Interviewer: The target is the DUF386 domain-containing protein from Macrococcus canis.

Target sequence: MLLMEYKNSKLQSDINNPVINKIIDYINEKSLDNVGQGIHTINDNFYYNVIEMNTTIAENREWESHKEFYDVHLILEGSERIQFNYLSNMNLEEYDAKNDWQKMNGNFKFDFILEEGDLLLLEPNDAHKTGIIINAPAPIRKVVFKVHI

Starting binder: SKEEALRRLKEFLKQAVEGLPEAEDPEEYLEEKFTEAIEFRDKNGLTRKEEYEAFAEVARELFPELSDEEVEAVADAYMEGLQIHERLTFR

Predicted complex (target, then binder):
């Protein structure tokens, strides 16, 4: 996983990562200010989902990882708590190949807050649970980019 | 209050079940009602367990002829549909 800071509409990266650079280039060219909720397909290997939701207790959220796509998470409005663990520490359930969803259960290793100005890259071995409250339920608007491995 | 939130959830669920036979597009209707139910649950700090139990109570009220086993089956089906919709919409 990579958690990094970016500071303005001309996003900057101290890390030369091709997936991160692809996301930064896309955002700088297309802007996300007015994108609508739902899936936006760029091509077979690159798409994103704009999500409007309320954060909730961890019990209501599901653990996940992905085998075929990198995730890049970006907050547009609000903040969320994310729980993380290594996939090897999790109790794996059935893999949904149609949707590229590795289902699992287990405890988190650590958690952190994702907010505006953060980029989060998640790889196949990064088990994550997203959309969790900071202190109380709150609205968020976020983008999850999918980049085919 | 949690008690008031649960009462309002049950009222929403009753209306949603009663409206399904009148829907022009049942699939679209269910997707809309699942979205509204998830948003209500999360905004009010309710759990999946509380949502299951609220639906089971509504099912017993609307369909008193159902056995306990039949109520559990319809509540399980509701929760499964809700979870699939949530995965497609809010992840």
């Amino acid at each position: 996983m990579l958690l990094m800071e970016y500071k303005n509409s001309k996003l900057q990266s101290d890390i030369n990562n091709p997936v991160i650079n692809k996301i930064i280039d896309y955002i700088n060219e297309k802007s996300l200010d007015n994108v609508g909720q739902g899936i936006h397909t760029i091509n077979d290997n690159f798409y994103y989902n704009v999500i409007e939701m309320n954060t909730t207790i961890a019990e209501n959220r599901e653990w996940e990882s992905h085998k075929e796509f990198y995730d890049v998470h970006l907050i547009l409005e609000g903040s969320e708590r994310i729980q993380f663990n290594y996939l090897s520490n999790m109790n794996l359930e059935e893999y949904d190949a149609k949707n590229d969803w590795q289902k699992m259960n287990g405890n988190f290793k650590f958690d952190f807050i994702l907010e505006e100005g953060d980029l989060l890259l998640l790889e196949p071995n990064d088990a994550h649970k997203t959309g969790i409250i900071i202190n109380a339920p709150a609205p968020i608007r976020k983008v999850v980019f999918k980049v085919h491995i | 209050s949690k008690e008031e939130a649960l009462r309002r959830l049950k009222e929403f669920l009753k209306q949603a079940v009663e409206g399904l036979p009148e829907a022009e597009d049942p699939e679209e209707y269910l997707e809309e009602k699942f979205t509204e139910a998830i948003e209500f649950r999360d905004k009010n700090g309710l759990t999946r367990k509380e949502e299951y139990e609220a639906f089971a109570e509504v099912a017993r009220e609307l369909f008193p002829e159902l056995s306990d086993e039949e109520v559990e089956a319809v509540a399980d089906a509701y929760m499964e549909g809700l979870q699939i919709h949530e995965r497609l919409t809010f992840r």

Designer: All structures here are predicted, and every effect reflects a computed interface score, not a measurement.

Interviewer: What does G45F+L46E do to the starting binder, our reference?

Designer: It is computed to be strongly unfavorable. In a binder loop, G45 grazes target P137 and L46 makes a backbone hydrogen bond to target N60. The mutant cannot be placed reliably, and neither mutation can be blamed alone.

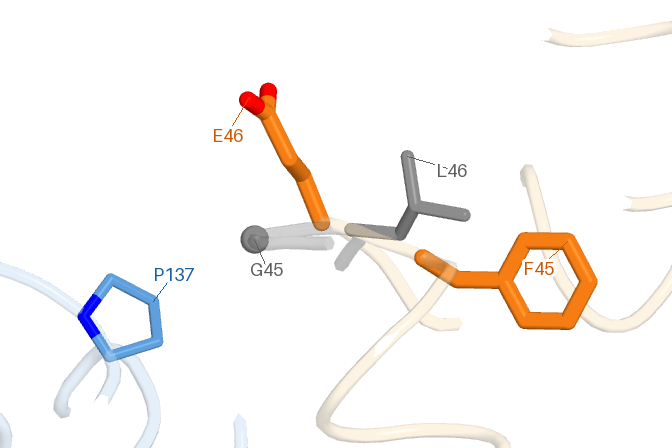
G45F+L46E near target P137, with old side chains gray, new ones orange and target residues blue. In every panel, a dashed line is a polar contact in that particular model; a bond that most other predictions lack is treated as absent in the text.

Interviewer: And G45D+L46E?

Designer: This mutant is far inferior by the score, again without a dependable pose. Aromatic and acidic replacements for G45 fare alike, so the cause may be the shared L46E or the loss of glycine's backbone freedom.

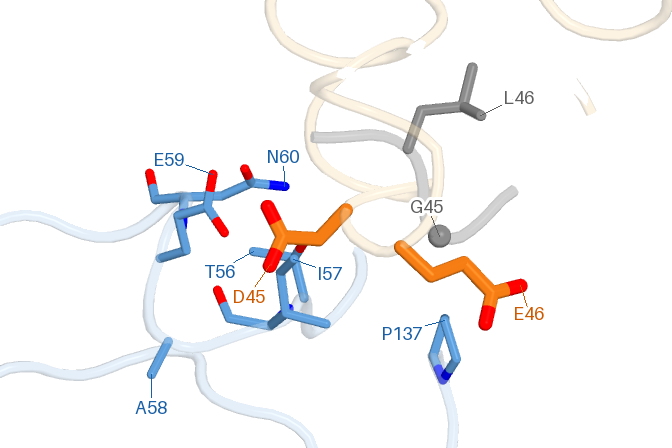
G45D+L46E overlaid on the reference pose, with target T56 through N60 and P137.

Interviewer: What about L46S alone?

Designer: It is computed to be very unfavorable, leaving the binder's placement uncertain. Serine could make the same backbone bond to target N60, so leucine's side chain may be what holds the loop in shape.

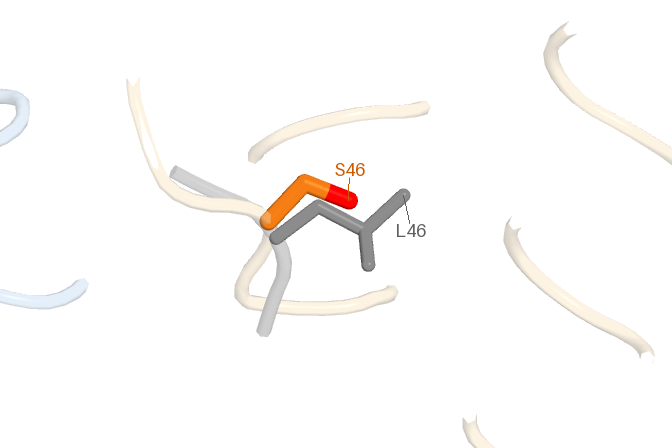
The binder's L46S mutation in close-up.

Interviewer: How does R91S fare?

Designer: It is far superior by the score and becomes the reference. The binder's terminal arginine had a salt bridge to target E64, a backbone hydrogen bond to N49 and contact with W101. Serine keeps only W101, while binder L88 gains contact with target N99. Perhaps a small terminal residue lets the last helix settle better.

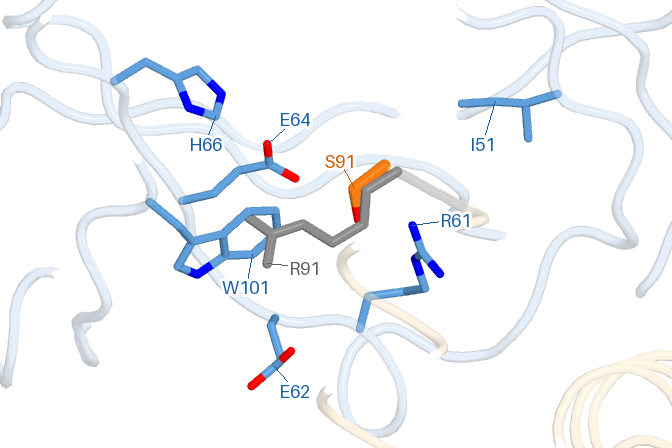
R91S with target I51, R61, E62, E64, H66 and W101.

Interviewer: What happens with L82V+Q83L?

Designer: The score is essentially unchanged, so the reference stays. In binder helix 4, position 82 has no lasting target contact either way. L83 still rests against target E62 but cannot make glutamine's hydrogen bond, and binder L88 leaves target N99. Both lost contacts seem dispensable.

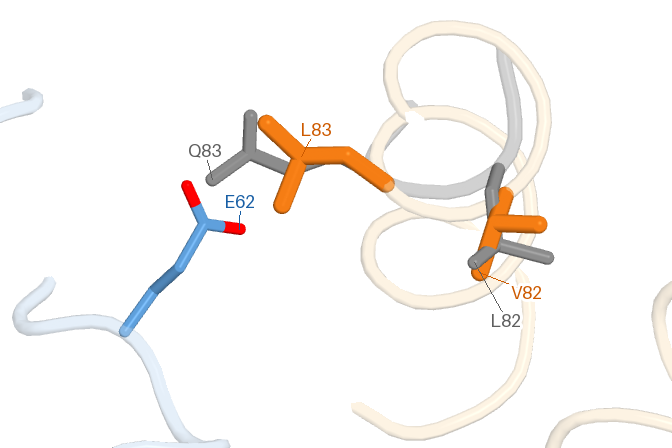
L82V+Q83L with target E62.

Interviewer: And E39K+R87Y?

Designer: By the score it is much inferior, and no reliable pose emerges. Binder E39, in helix 2, only brushes target E52 and N54. R87, in helix 4, forms a salt bridge with target E62 and lies against W101 and K103. Tyrosine lacks that charge, a plausible cause, though the mutations are not separated.

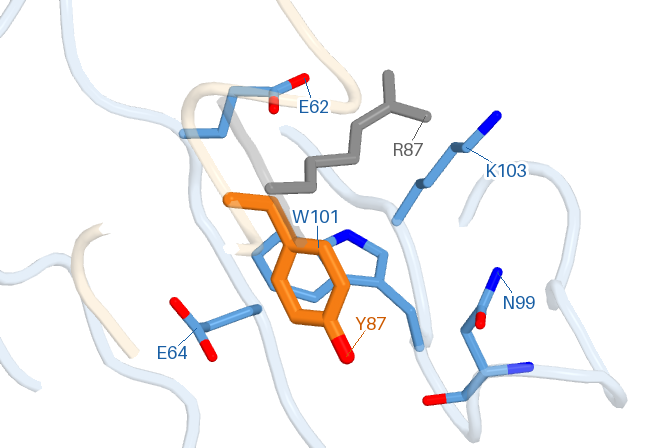
R87Y overlaid on the reference pose, with target E62, E64, N99, W101 and K103.

Interviewer: What comes of Q83K+F90Q?

Designer: The pair is computed to be highly unfavorable. Binder K83 trades a hydrogen bond to target E62 for a place near K103, another positive charge. Binder F90 lay against target M53, with a backbone bond to R61; glutamine moves to E62 and W101. The pose shifts, shedding contacts with target N54, I57 and N60. Repulsion and lost hydrophobic packing could both contribute.

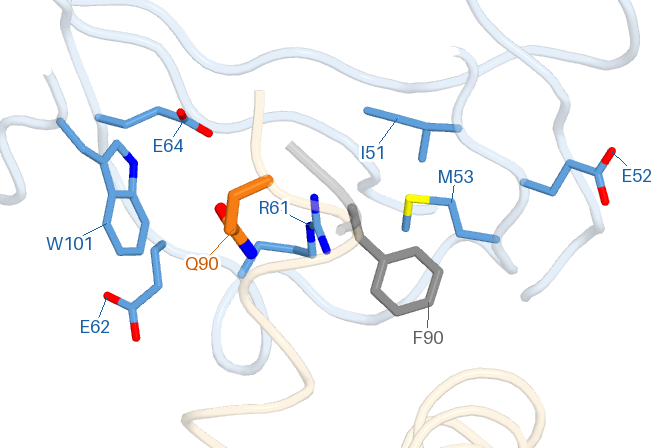
F90Q among target residues including M53, R61, E62 and W101.

Interviewer: How about R41H?

Designer: That is far inferior by the score. R41 reaches from binder helix 2 to target N60, whereas the mutant has no trustworthy placement. Arginine's length or charge may matter here.

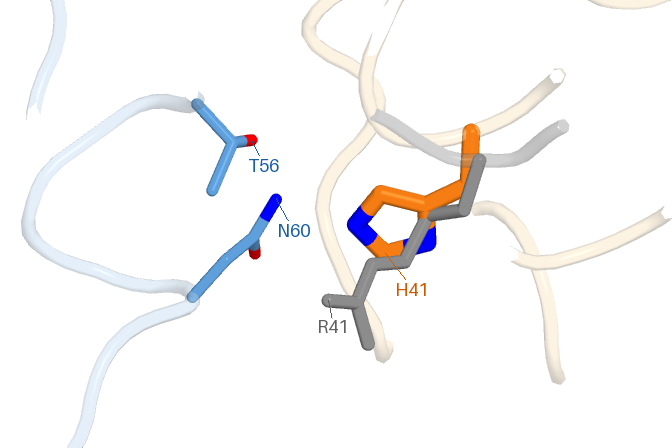
R41H with target T56 and N60.

Interviewer: And E39K+R41Q?

Designer: It is computed to be unfavorable. Binder Q41 loses target N60, while K39 only skims the target. Binder T47 and L88 also let go of target I57 and N99. Since a pose survives with K39, R87Y looks the likelier cause of the earlier lost pose.

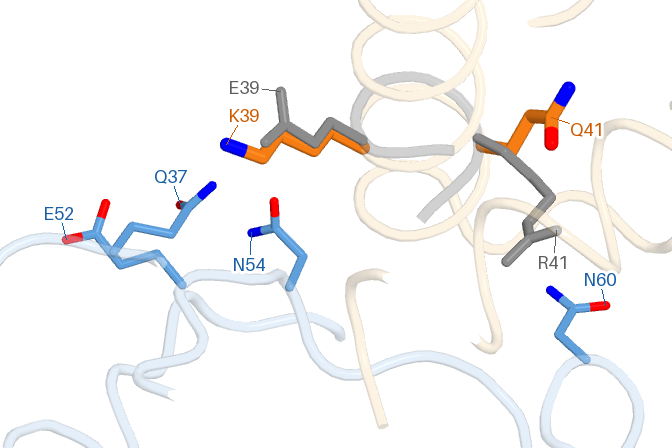
E39K+R41Q with target Q37, E52, N54 and N60.

Interviewer: What does R41Q+T47H give?

Designer: A mutant that is greatly inferior by the score. Binder Q41 scarcely reaches target T56 and N60, while H47, in the loop, keeps threonine's contact with target I57 and adds E59. The binder repositions: its T89 meets target M53 and R61, but its Q83 loses E62 and its E86 loses a salt bridge to R61. The bulkier histidine may drive that movement.

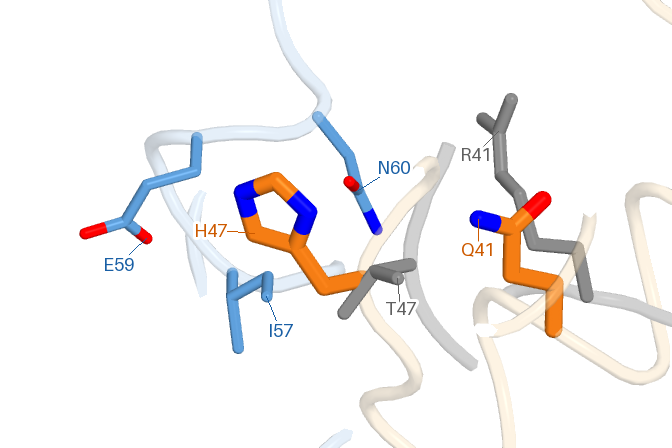
R41Q+T47H with target I57, E59 and N60.

Interviewer: And R41Y+D42N?

Designer: This is computed to be strongly unfavorable. Binder Y41 still touches target N60. N42 stays against target N54 and T56, exchanging aspartate's hydrogen bond to T56 for one to the N54 backbone, and binder T47 loses target I57. These modest changes do not readily explain so large a drop.

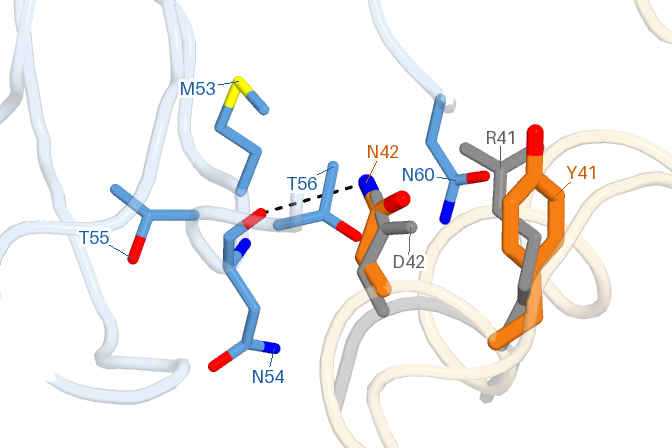
R41Y+D42N with target M53 through T56 and N60.

Interviewer: Where does E39A+R48L land?

Designer: It is superior by the score and becomes the reference. Binder A39 merely grazes target N54. In helix 3, L48 keeps the backbone bond and packing with target N60, giving up arginine's additional bond to the N60 backbone and its contact with E62. Binder Q83 also leaves E62. Position 48 apparently needs no charge, but either mutation could account for the gain.

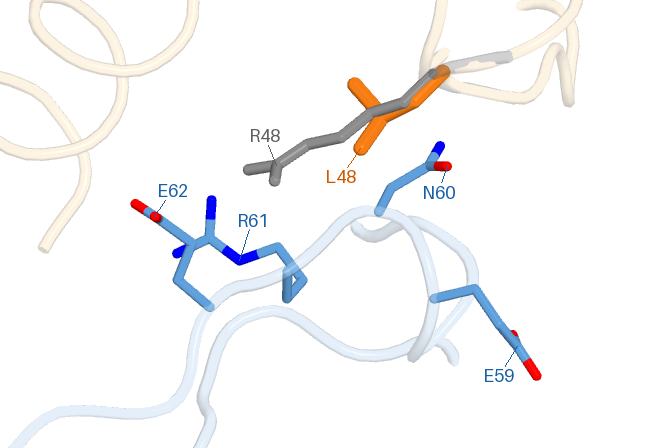
R48L with target E59, N60, R61 and E62.

Interviewer: What is the effect of T89Y?

Designer: It is computed to be neutral and is not kept. Either side chain in binder helix 4 only skims target N49 and I51, so the ring seems to add little. Binder Q83 and R87 regain contacts with target E62, while L88 loses target N99.

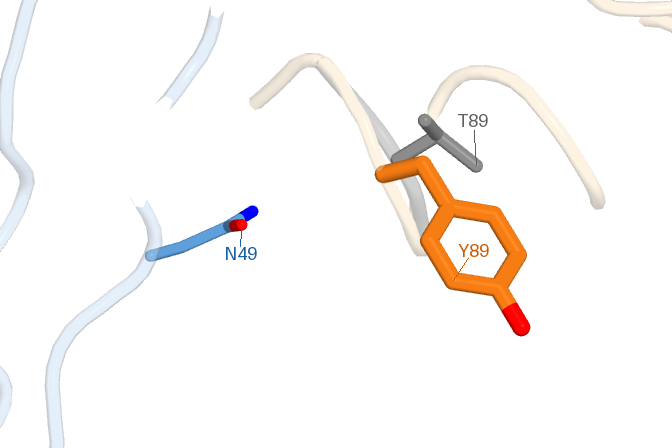
T89Y with target N49.

Interviewer: And F63Y+L88K?

Designer: The mutant is about level with the reference, which stays. Binder loop position 63 has no stable target contact with either ring. K88 gives up leucine's packing against target N99 and barely reaches N49, again suggesting that this packing is optional.

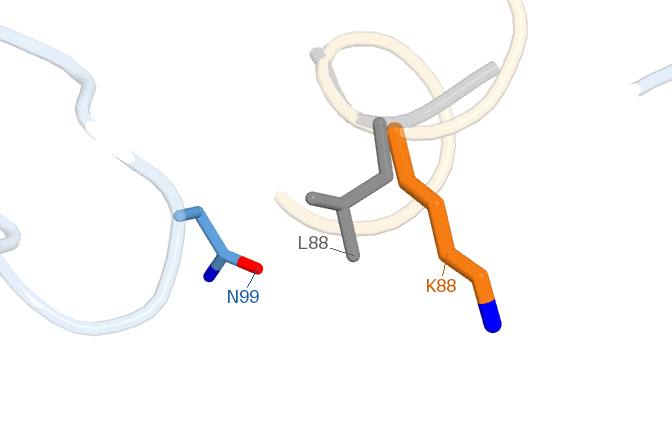
L88K with target N99.

Interviewer: How does A39D compare?

Designer: It is roughly equal by the score, so A39 remains. Both residues just brush target N54, and binder R87 gains packing against target E62. This peripheral position seems to tolerate an acid.

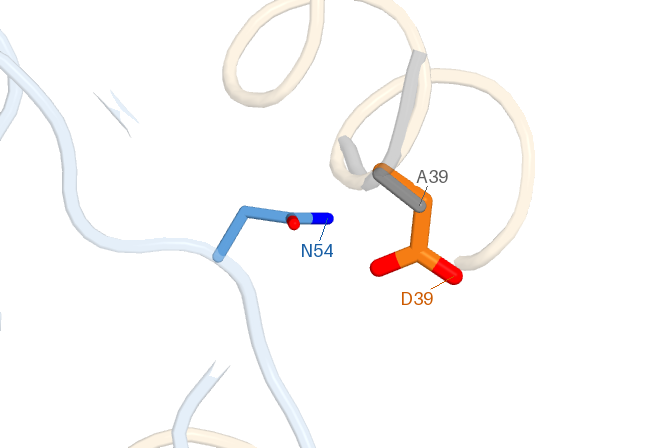
A39D with target N54.

Interviewer: What about E86D?

Designer: It is computed to be very unfavorable. E86, in binder helix 4, forms the salt bridge to target R61. Aspartate keeps the charge but loses the bridge, probably because it is one methylene shorter. The binder slides, bringing its T89 to target M53 and R61, while its D42, T47 and L48 lose contacts with N54, I57 and N60.

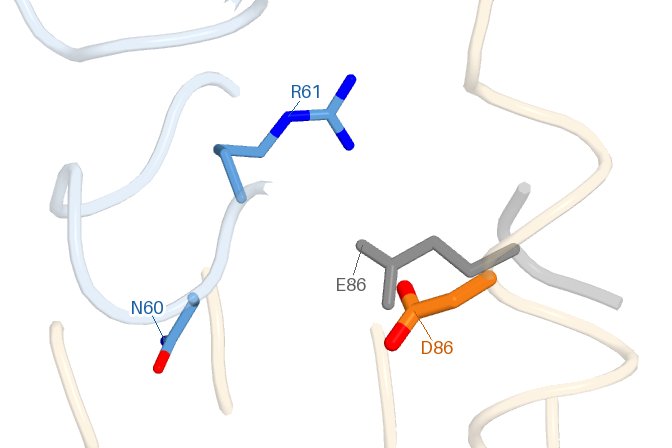
E86D with target N60 and R61.

Interviewer: Which design is best overall?

Designer: E39A+R48L+R91S, which is far superior to the start by the score and has a confidently predicted interface.

Its sequence: SKEEALRRLKEFLKQAVEGLPEAEDPEEYLEEKFTEAIAFRDKNGLTLKEEYEAFAEVARELFPELSDEEVEAVADAYMEGLQIHERLTFS

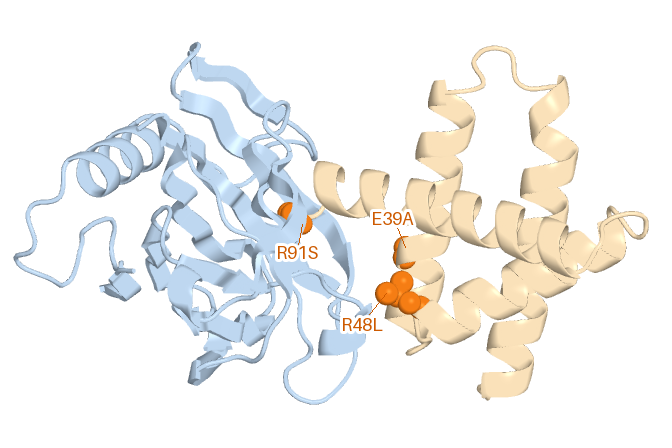
The final complex, with the target pale blue, the binder pale orange and the side chains of E39A+R48L+R91S as orange spheres.

Interviewer: What does this target want from a binder?

Designer: The predictions favor two contact regions. In one, binder D42 hydrogen-bonds to target T56, T47 sits against I57, and L46 and L48 make backbone bonds to N60. They favor keeping arginine at binder position 41 and leucine at 46; G45, D42 and T47 change only alongside other mutations, so their requirements are less certain.

In the other, they favor a full-length glutamate at binder position 86 for target R61, probably arginine at 87 for E62 and W101, and probably a hydrophobic residue such as F90 for I51 and M53. At position 91, small serine is much preferred to arginine, despite the lost salt bridge.

For predicted binding, avoid shortening E86, replacing R41 or making L46 polar, and be wary of lysine at binder position 83, near target K103. Binder positions 39, 63, 82, 88 and 89 appear more forgiving.